The target is a DUF211 domain-containing protein from the TACK group.

Target sequence: MSRSPLGKSNSKRTFIRKLVLDVVKPHEPDIVEVADAISKLDGVKKVEVEVRDYDSNIERLKLIVEGDDLDEDDIMELIKYYGGNVASVDGVTVESEEFID

Starting minibinder: SLSMGEEEEVKKVLRVILPILQREAAELQSMLDNEAQYMSKEERFEVIVTKSAVKAKIRAIKRVLQ

Co-folded model of the target and the binder:
């Protein structure tokens, strides 16, 4: 609805609560440093990192980021800052919040 | 709590602030896109985090104004 009856609105707000990312990065920095850095981004409350595979030059990670209002671009930019790349977005959780004005 | 008139006055202020914050976010993005080679590693990290915080304020304001 573009216009509400007097005193009411039925607009919905949506928030990204969780992202599951497949990440490839150089061996340094270690996963503790990566998790710590991502946790400093606004809207992030929890970061989980698992090393899924590695070779002499790179690691493959499963990165799970949880929070109240995630911004995928912020997370991807920080991964690029560390020389990494997001190979795929494997999961997204979006929550809606009904707003009545 | 705010009265209906007070809510509208707050929204007027937020409508003025929003484009200022949007410009700030765009300037931070431009720094990352165009000036990263002139920044230390720590400076670049701080710009990334600062931009994230400015973008979060923009989202919060937009949610209030919709």
């Amino acid at each position: 609805m573009s216009r509400s009856p007097l005193g009411k609105s039925n607009s919905k707000r949506t928030f990204i609560r969780k992202l599951v990312l497949d990440v490839v990065k150089p061996h340094e920095p270690d996963i503790v440093e990566v998790a710590d850095a991502i946790s400093k981004l606004d809207g992030v409350k929890k970061v989980e990192v698992e090393v899924r595979d590695y070779d002499s030059n790179i690691e493959r990670l499963k990165l799970i980021v949880e929070g109240d209002d995630l911004d995928e671009d912020d997370i991807m930019e920080l991964i690029k800052y560390y020389g990494g790349n997001v190979a795929s977005v494997d999961g997204v959780t979006v929550e809606s919040e009904e707003f009545i004005d | 709590s705010l009265s209906m008139g007070e809510e509208e006055e707050v929204k007027k202020v937020l409508r003025v602030i929003l484009p200022i914050l949007q410009r700030e976010a765009a300037e931070l993005q431009s720094m990352l896109d165009n000036e990263a080679q002139y920044m230390s590693k720590e400076e670049r990290f701080e710009v990334i985090v600062t931009k994230s915080a400015v973008k979060a304020k923009i989202r919060a304001i937009k949610r209030v104004l919709q």

All structures here, and all verdicts on whether a change helps or harms binding, are computed rather than measured.

## Candidate 1: A53L and R63E

Both substitutions sit on the binder's second helix. A53 only grazes the target's D42, while R63 lies against target R13 and F15, makes a backbone hydrogen bond to R13 and forms a salt bridge with D69.

Predicted affinity drops sharply, and no reliable bound structure emerges. Placing a negative charge beside target D69 is the likelier cause, though the leucine may contribute. The starting design remains the template, the best design so far and the base for the next candidate.

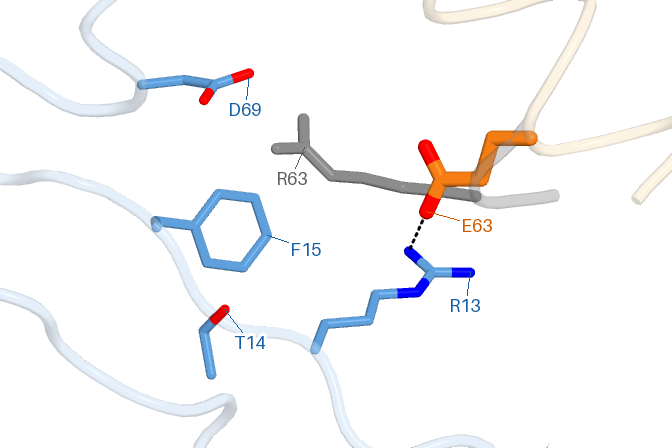
Binder R63E, with the old side chain in gray, the new one in orange and target R13, T14, F15 and D69 in blue. Throughout, dashed lines are the polar contacts of just the one model drawn; the text counts only contacts that most of the models share.

## Candidate 2: F45Y and A56I

On the same helix, F45 nestles among the target's A37, K40, L78 and Y81, and A56 rests on target D42.

This candidate is expected to be a weaker binder, and its placement is uncertain. Tyrosine may push a polar hydroxyl into a greasy patch, or the branched isoleucine may crowd D42.

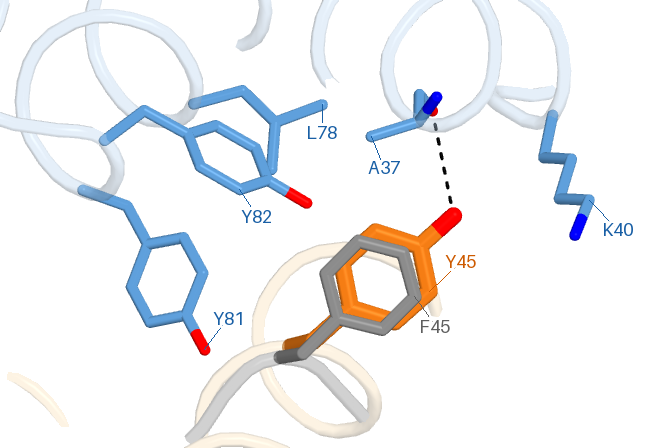
Binder F45Y among target A37, K40, L78, Y81 and Y82.

## Candidate 3: Q29E and K55Y

Q29, on the binder's first helix, brushes the target's E77. K55, on the second, forms salt bridges with target D71 and D74.

The pair comes out far behind in the prediction, with no dependable model of the complex. Both substitutions make the binder more negative opposite an acidic surface, so either could be responsible.

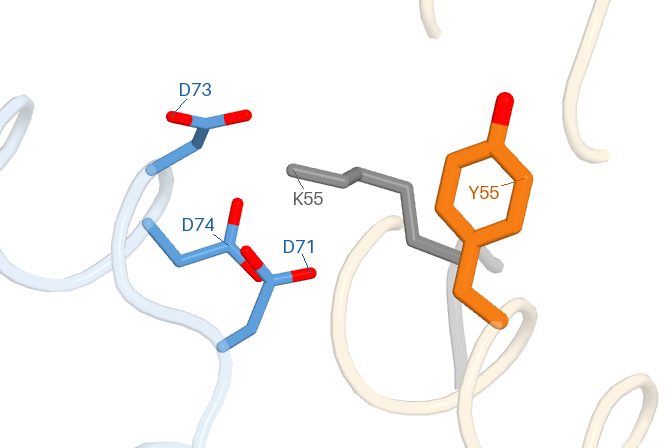
Binder K55Y beside target D71, D73 and D74.

## Candidate 4: K41Y and S52K

Binder K41 leans on the target's Y81 and makes a backbone hydrogen bond to it. Binder S52 hydrogen-bonds to target D74 and the backbone of D42.

A large decrease in predicted affinity follows, and the binder cannot be placed with confidence. Lysine's charge suits these acidic neighbors, but it may be too long for the space serine occupies. The tyrosine could also be at fault.

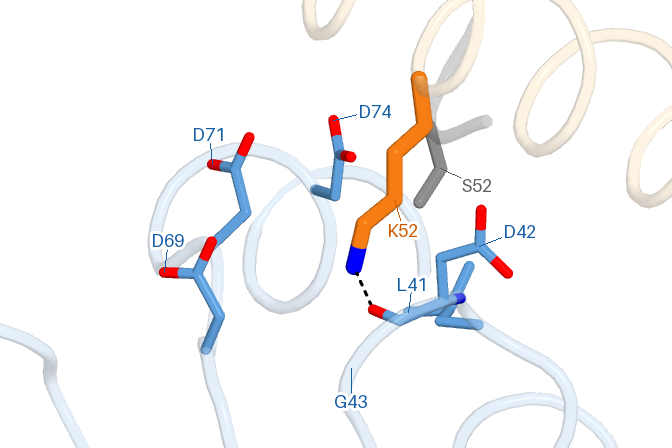
Binder S52K with target L41, D42, D69, D71 and D74.

## Candidate 5: F45W and R59Y

Binder F45 sits in the patch around target A37 and L78. Binder R59 forms salt bridges with the target's D69 and D71 and hydrogen-bonds to the D69 backbone.

The result is expected to be a much weaker binder, and its contacts cannot be trusted. Tyrosine cannot supply arginine's charge, and tryptophan may be too bulky for the patch.

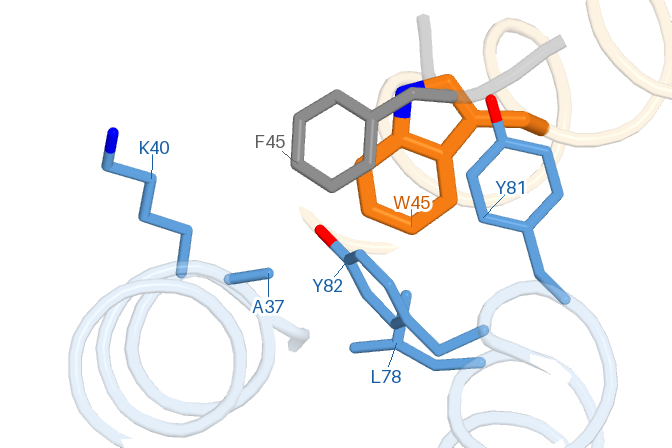
Binder F45W among target A37, K40, L78, Y81 and Y82.

## Candidate 6: R44E and I48M

These residues lie one turn apart on the binder's second helix. R44 touches the target's Y81, and I48 rests against target E77, L78 and Y81.

Predicted affinity increases, and both substitutions enter the template. The new side chains keep the same partners, so the contacts do not explain the gain. Perhaps flexible methionine fits the surface more comfortably, but its effect cannot be separated from the glutamate's.

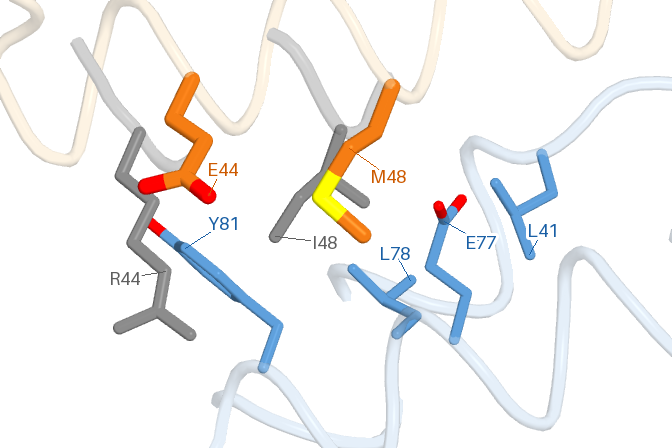
Binder I48M and R44E against target L41, E77, L78 and Y81.

## Candidate 7: R59S

In the new template, binder R59 still lies against target D69 and D71, pairing with their charges and bonding to the D69 backbone.

Serine falls far behind in the prediction, leaving no convincing bound arrangement. As the only substitution, it shows how much depends on this arginine. A short, neutral side chain presumably can neither span the aspartates nor offset their charge.

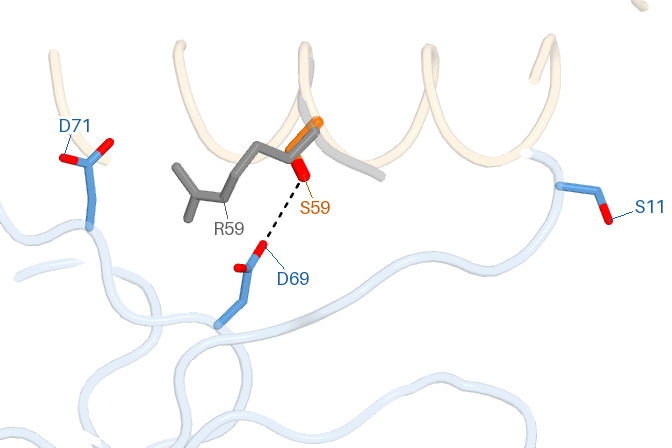
Binder R59S near target S11, D69 and D71.

## Candidate 8: R63V

Near the binder's C-terminus, R63 touches target F15, hydrogen-bonds to the T14 backbone and forms a salt bridge with D69.

With valine, predicted affinity decreases. V63 finds the target's R13 and F99, but the polar links disappear, and binder R59 loses its hydrogen bond to the D69 backbone. Nonpolar contact seems a poor trade for that network.

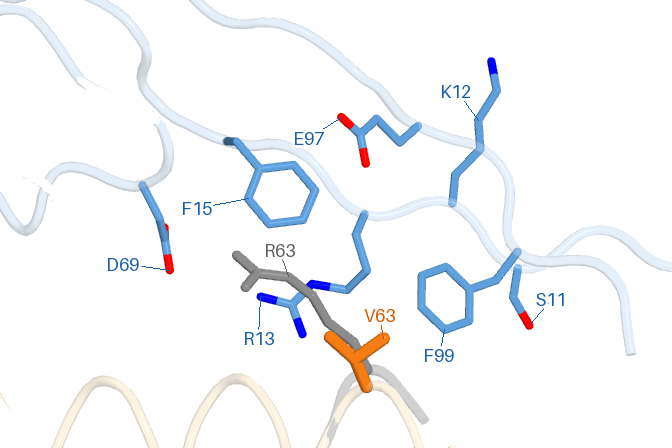
Binder R63V with target R13, F15, D69 and F99.

## Candidate 9: K41E and R59K

One substitution reverses the charge of binder K41, which rests on target Y81. The other preserves the charge of R59, the partner of target D69 and D71.

This candidate is expected to bind more weakly. E41 keeps the backbone hydrogen bond to Y81 but no longer rests on it. K59 pairs with D69, yet loses D71 and the bond to the D69 backbone. Lysine's compact amino group probably cannot cover as much ground as arginine's broad guanidinium.

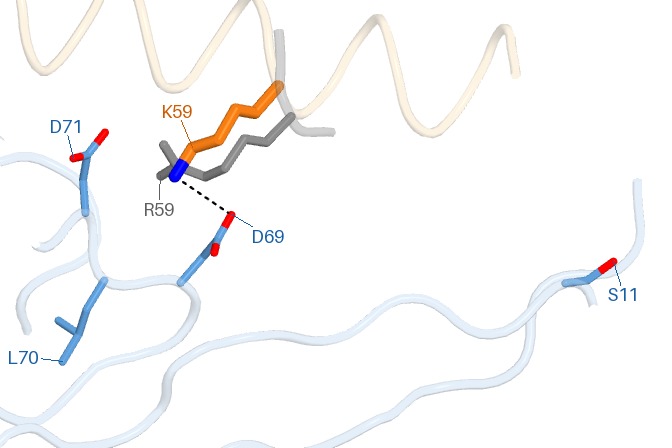
Binder R59K beside target S11, D69, L70 and D71.

## Candidate 10: I17A and R59K

Here the same substitution of R59, opposite target D69 and D71, accompanies a trim of first-helix I17, which has no consistent contact with the target.

The candidate comes out behind in the prediction. A17 makes no lasting contact either, and K59 again holds only D69. The repeated pattern points toward the lysine, although shrinking I17 might also loosen the binder's own fold.

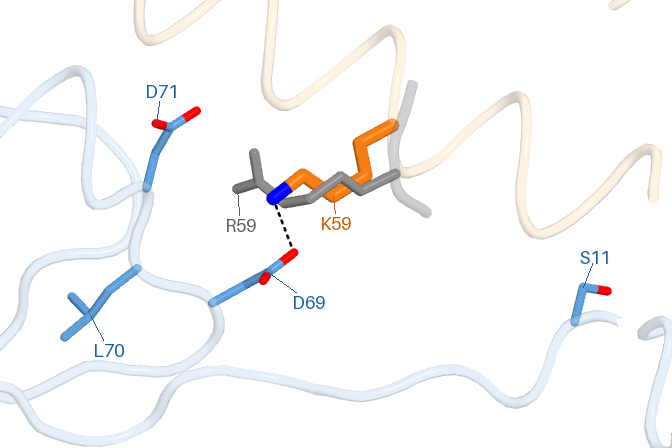
Target S11, D69, L70 and D71 around binder R59K.

## Candidate 11: E7R and A53T

E7, early in the binder's first helix, has no steady partner on the target. Binder A53 just reaches target D42.

Together they are expected to give a stronger binder, which becomes the template. R7 now lies against the target's D101, while T53 still only skims D42. Elsewhere, binder Q66 meets target R13, and binder S52 loses its hydrogen bond to D74. Swapping a negative charge for a positive one near acidic D101 plausibly helps, though threonine may share the credit.

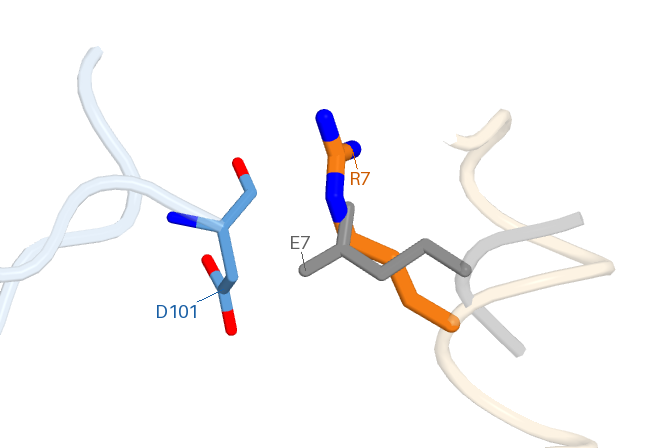
Binder E7R and target D101.

## Candidate 12: V49W

V49, in the middle of the binder's second helix, makes only glancing contact with the target's K40 and L41.

Predicted affinity falls steeply. W49 does press against K40 and L41, but binder F45 loses target A37 and K40 while picking up Y81, and binder E44 leaves Y81. A new salt bridge from R59 to target D42 does not compensate. The large ring appears to displace F45 from its seat.

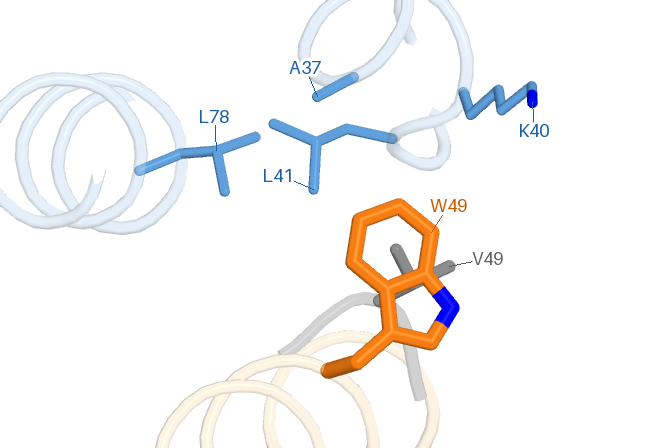
Binder V49W with target A37, K40, L41 and L78.

## Candidate 13: M4A and R59L

M4, near the binder's N-terminus, makes no lasting target contact, whereas R59 bridges target D69 and D71.

The prediction puts this candidate far behind the template and offers no credible complex. Leucine brings neither charge nor side-chain hydrogen bonds to the aspartates, which makes it the likely cause, in line with the serine result.

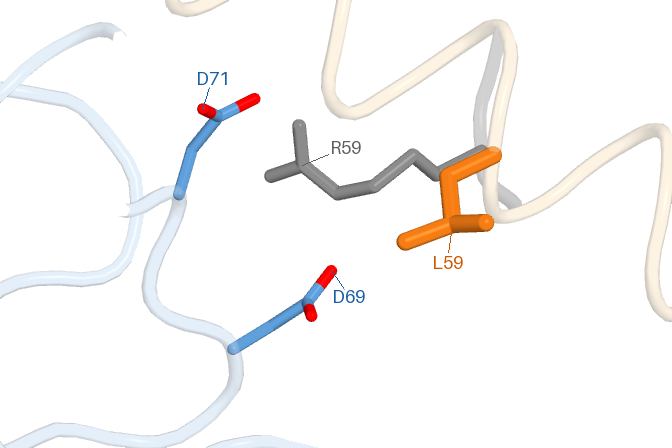
Binder R59L, laid onto the template's pose, beside target D69 and D71.

## Candidate 14: R7Q and R59K

Both substitutions replace binder arginines: R7 touches the target's D101, and R59 engages D69 and D71.

A much weaker binder is expected. Q7 scarcely reaches D101, and K59 retains only D69, although binder F45 gains contact with target Y81 and S52 regains its bond to D74. The drop is larger than in the earlier lysine candidates, hinting that R7 matters too, though the template has changed since then.

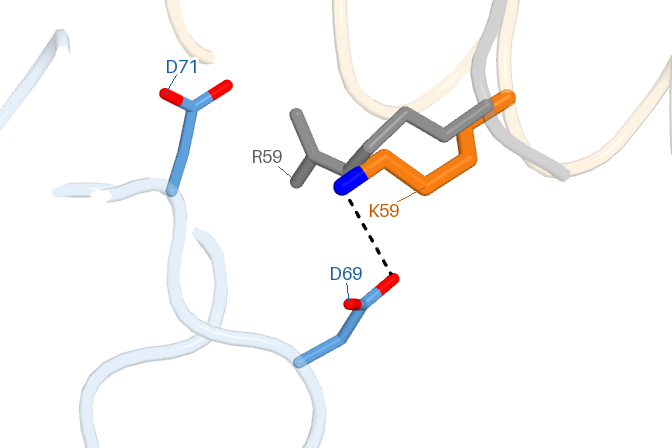
Binder R59K facing target D69 and D71.

## Candidate 15: E44W

Binder E44 rests on the target's Y81, as arginine did before it.

Tryptophan comes out ahead in the prediction and joins the template. W44 also rests on Y81, where a broad aromatic ring probably suits the tyrosine better than a carboxylate does.

The surrounding contacts shift as well. Binder K41 trades its backbone bond to Y81 for a salt bridge with target E33, and M48 leaves target L78 and Y81. Binder Q29 gains a hydrogen bond to target E77, while binder D33 comes close to that same glutamate, a potentially repulsive pairing.

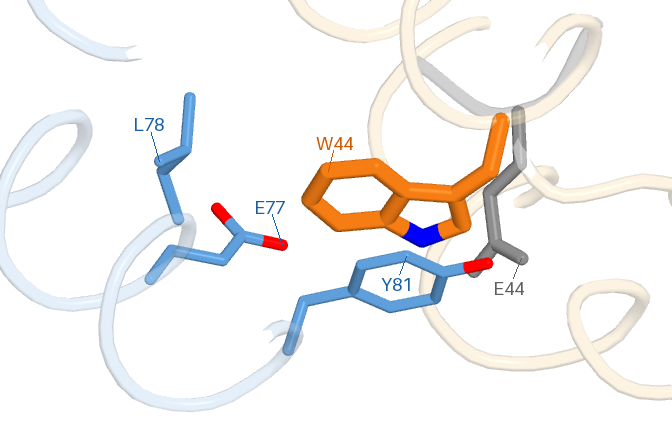
Binder E44W near target E77, L78 and Y81.

## Candidate 16: R7E and W44F

Binder R7, which touches target D101, returns to glutamate, and W44, on target Y81, takes a smaller ring.

Predicted affinity decreases, so the template stands. F44 still touches Y81, but E7 has no steady partner. Binder F45 also loses target L78, and M48 loses target L41. The charge reversal, the smaller ring or both could account for the loss.

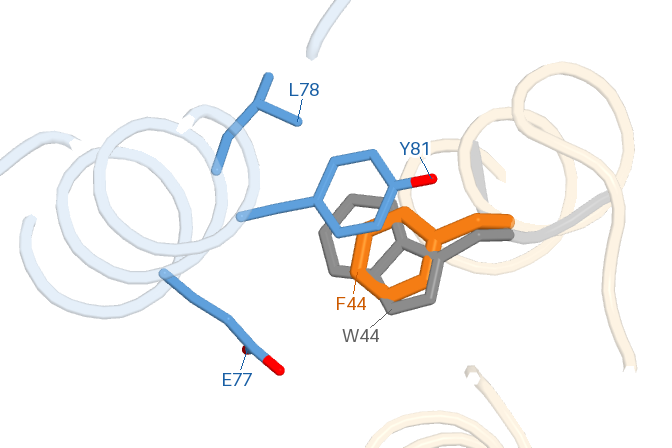
Binder W44F near target E77, L78 and Y81.

## The best design

Candidate 15 is the best overall and is expected to be a much stronger binder than the starting design. It carries E7R, R44W (by way of glutamate), I48M and A53T, and its interface is modelled with confidence.

Final sequence: SLSMGEREEVKKVLRVILPILQREAAELQSMLDNEAQYMSKEEWFEVMVTKSTVKAKIRAIKRVLQ

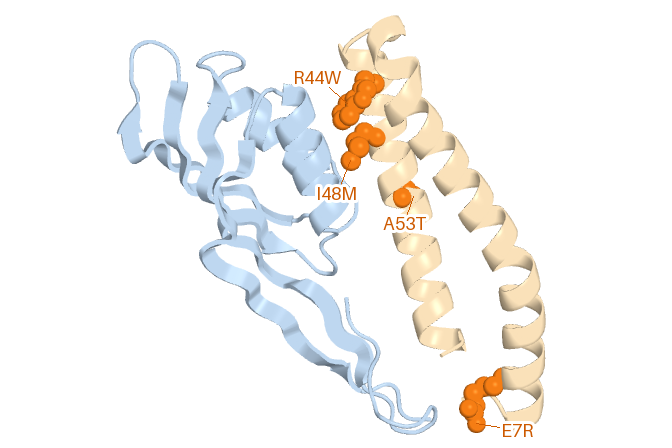
The final complex, with the target in pale blue, the binder in pale orange and side chains that differ from the start as orange spheres.

## What this target wants

The predictions favor a helix that presents positive charges to the target's acidic stretch of D69, D71, D74 and E77. The clearest preferences are arginine at binder position 59, spanning D69 and D71, and arginine at 63, linking D69 to the target's strand from R13 to F15. Every candidate with lysine at 59 falls behind, suggesting that shape matters along with charge. Binder K51 and K55 extend the salt bridges, and arginine at 7 appears useful near target D101.

Earlier along the second helix, the predictions favor nonpolar side chains: phenylalanine at 45 against target A37, K40 and L78, tryptophan at 44 on Y81, and methionine at 48 against L41, D74 and E77. Of these, only tryptophan's benefit is isolated by a single substitution. Between the nonpolar and charged regions, the binder's small S52, T53 and A56 fit around target D42, with serine and threonine supplying hydrogen bonds in the final model.

The predictions argue against removing positive charge opposite the aspartates and against tryptophan at 49. Larger residues at 45, 52 and 56, and leucine at 53, also deserve caution, though each appears only in paired substitutions. Extra bulk seems welcome beside target Y81 and risky where it could disturb a neighbor's fit.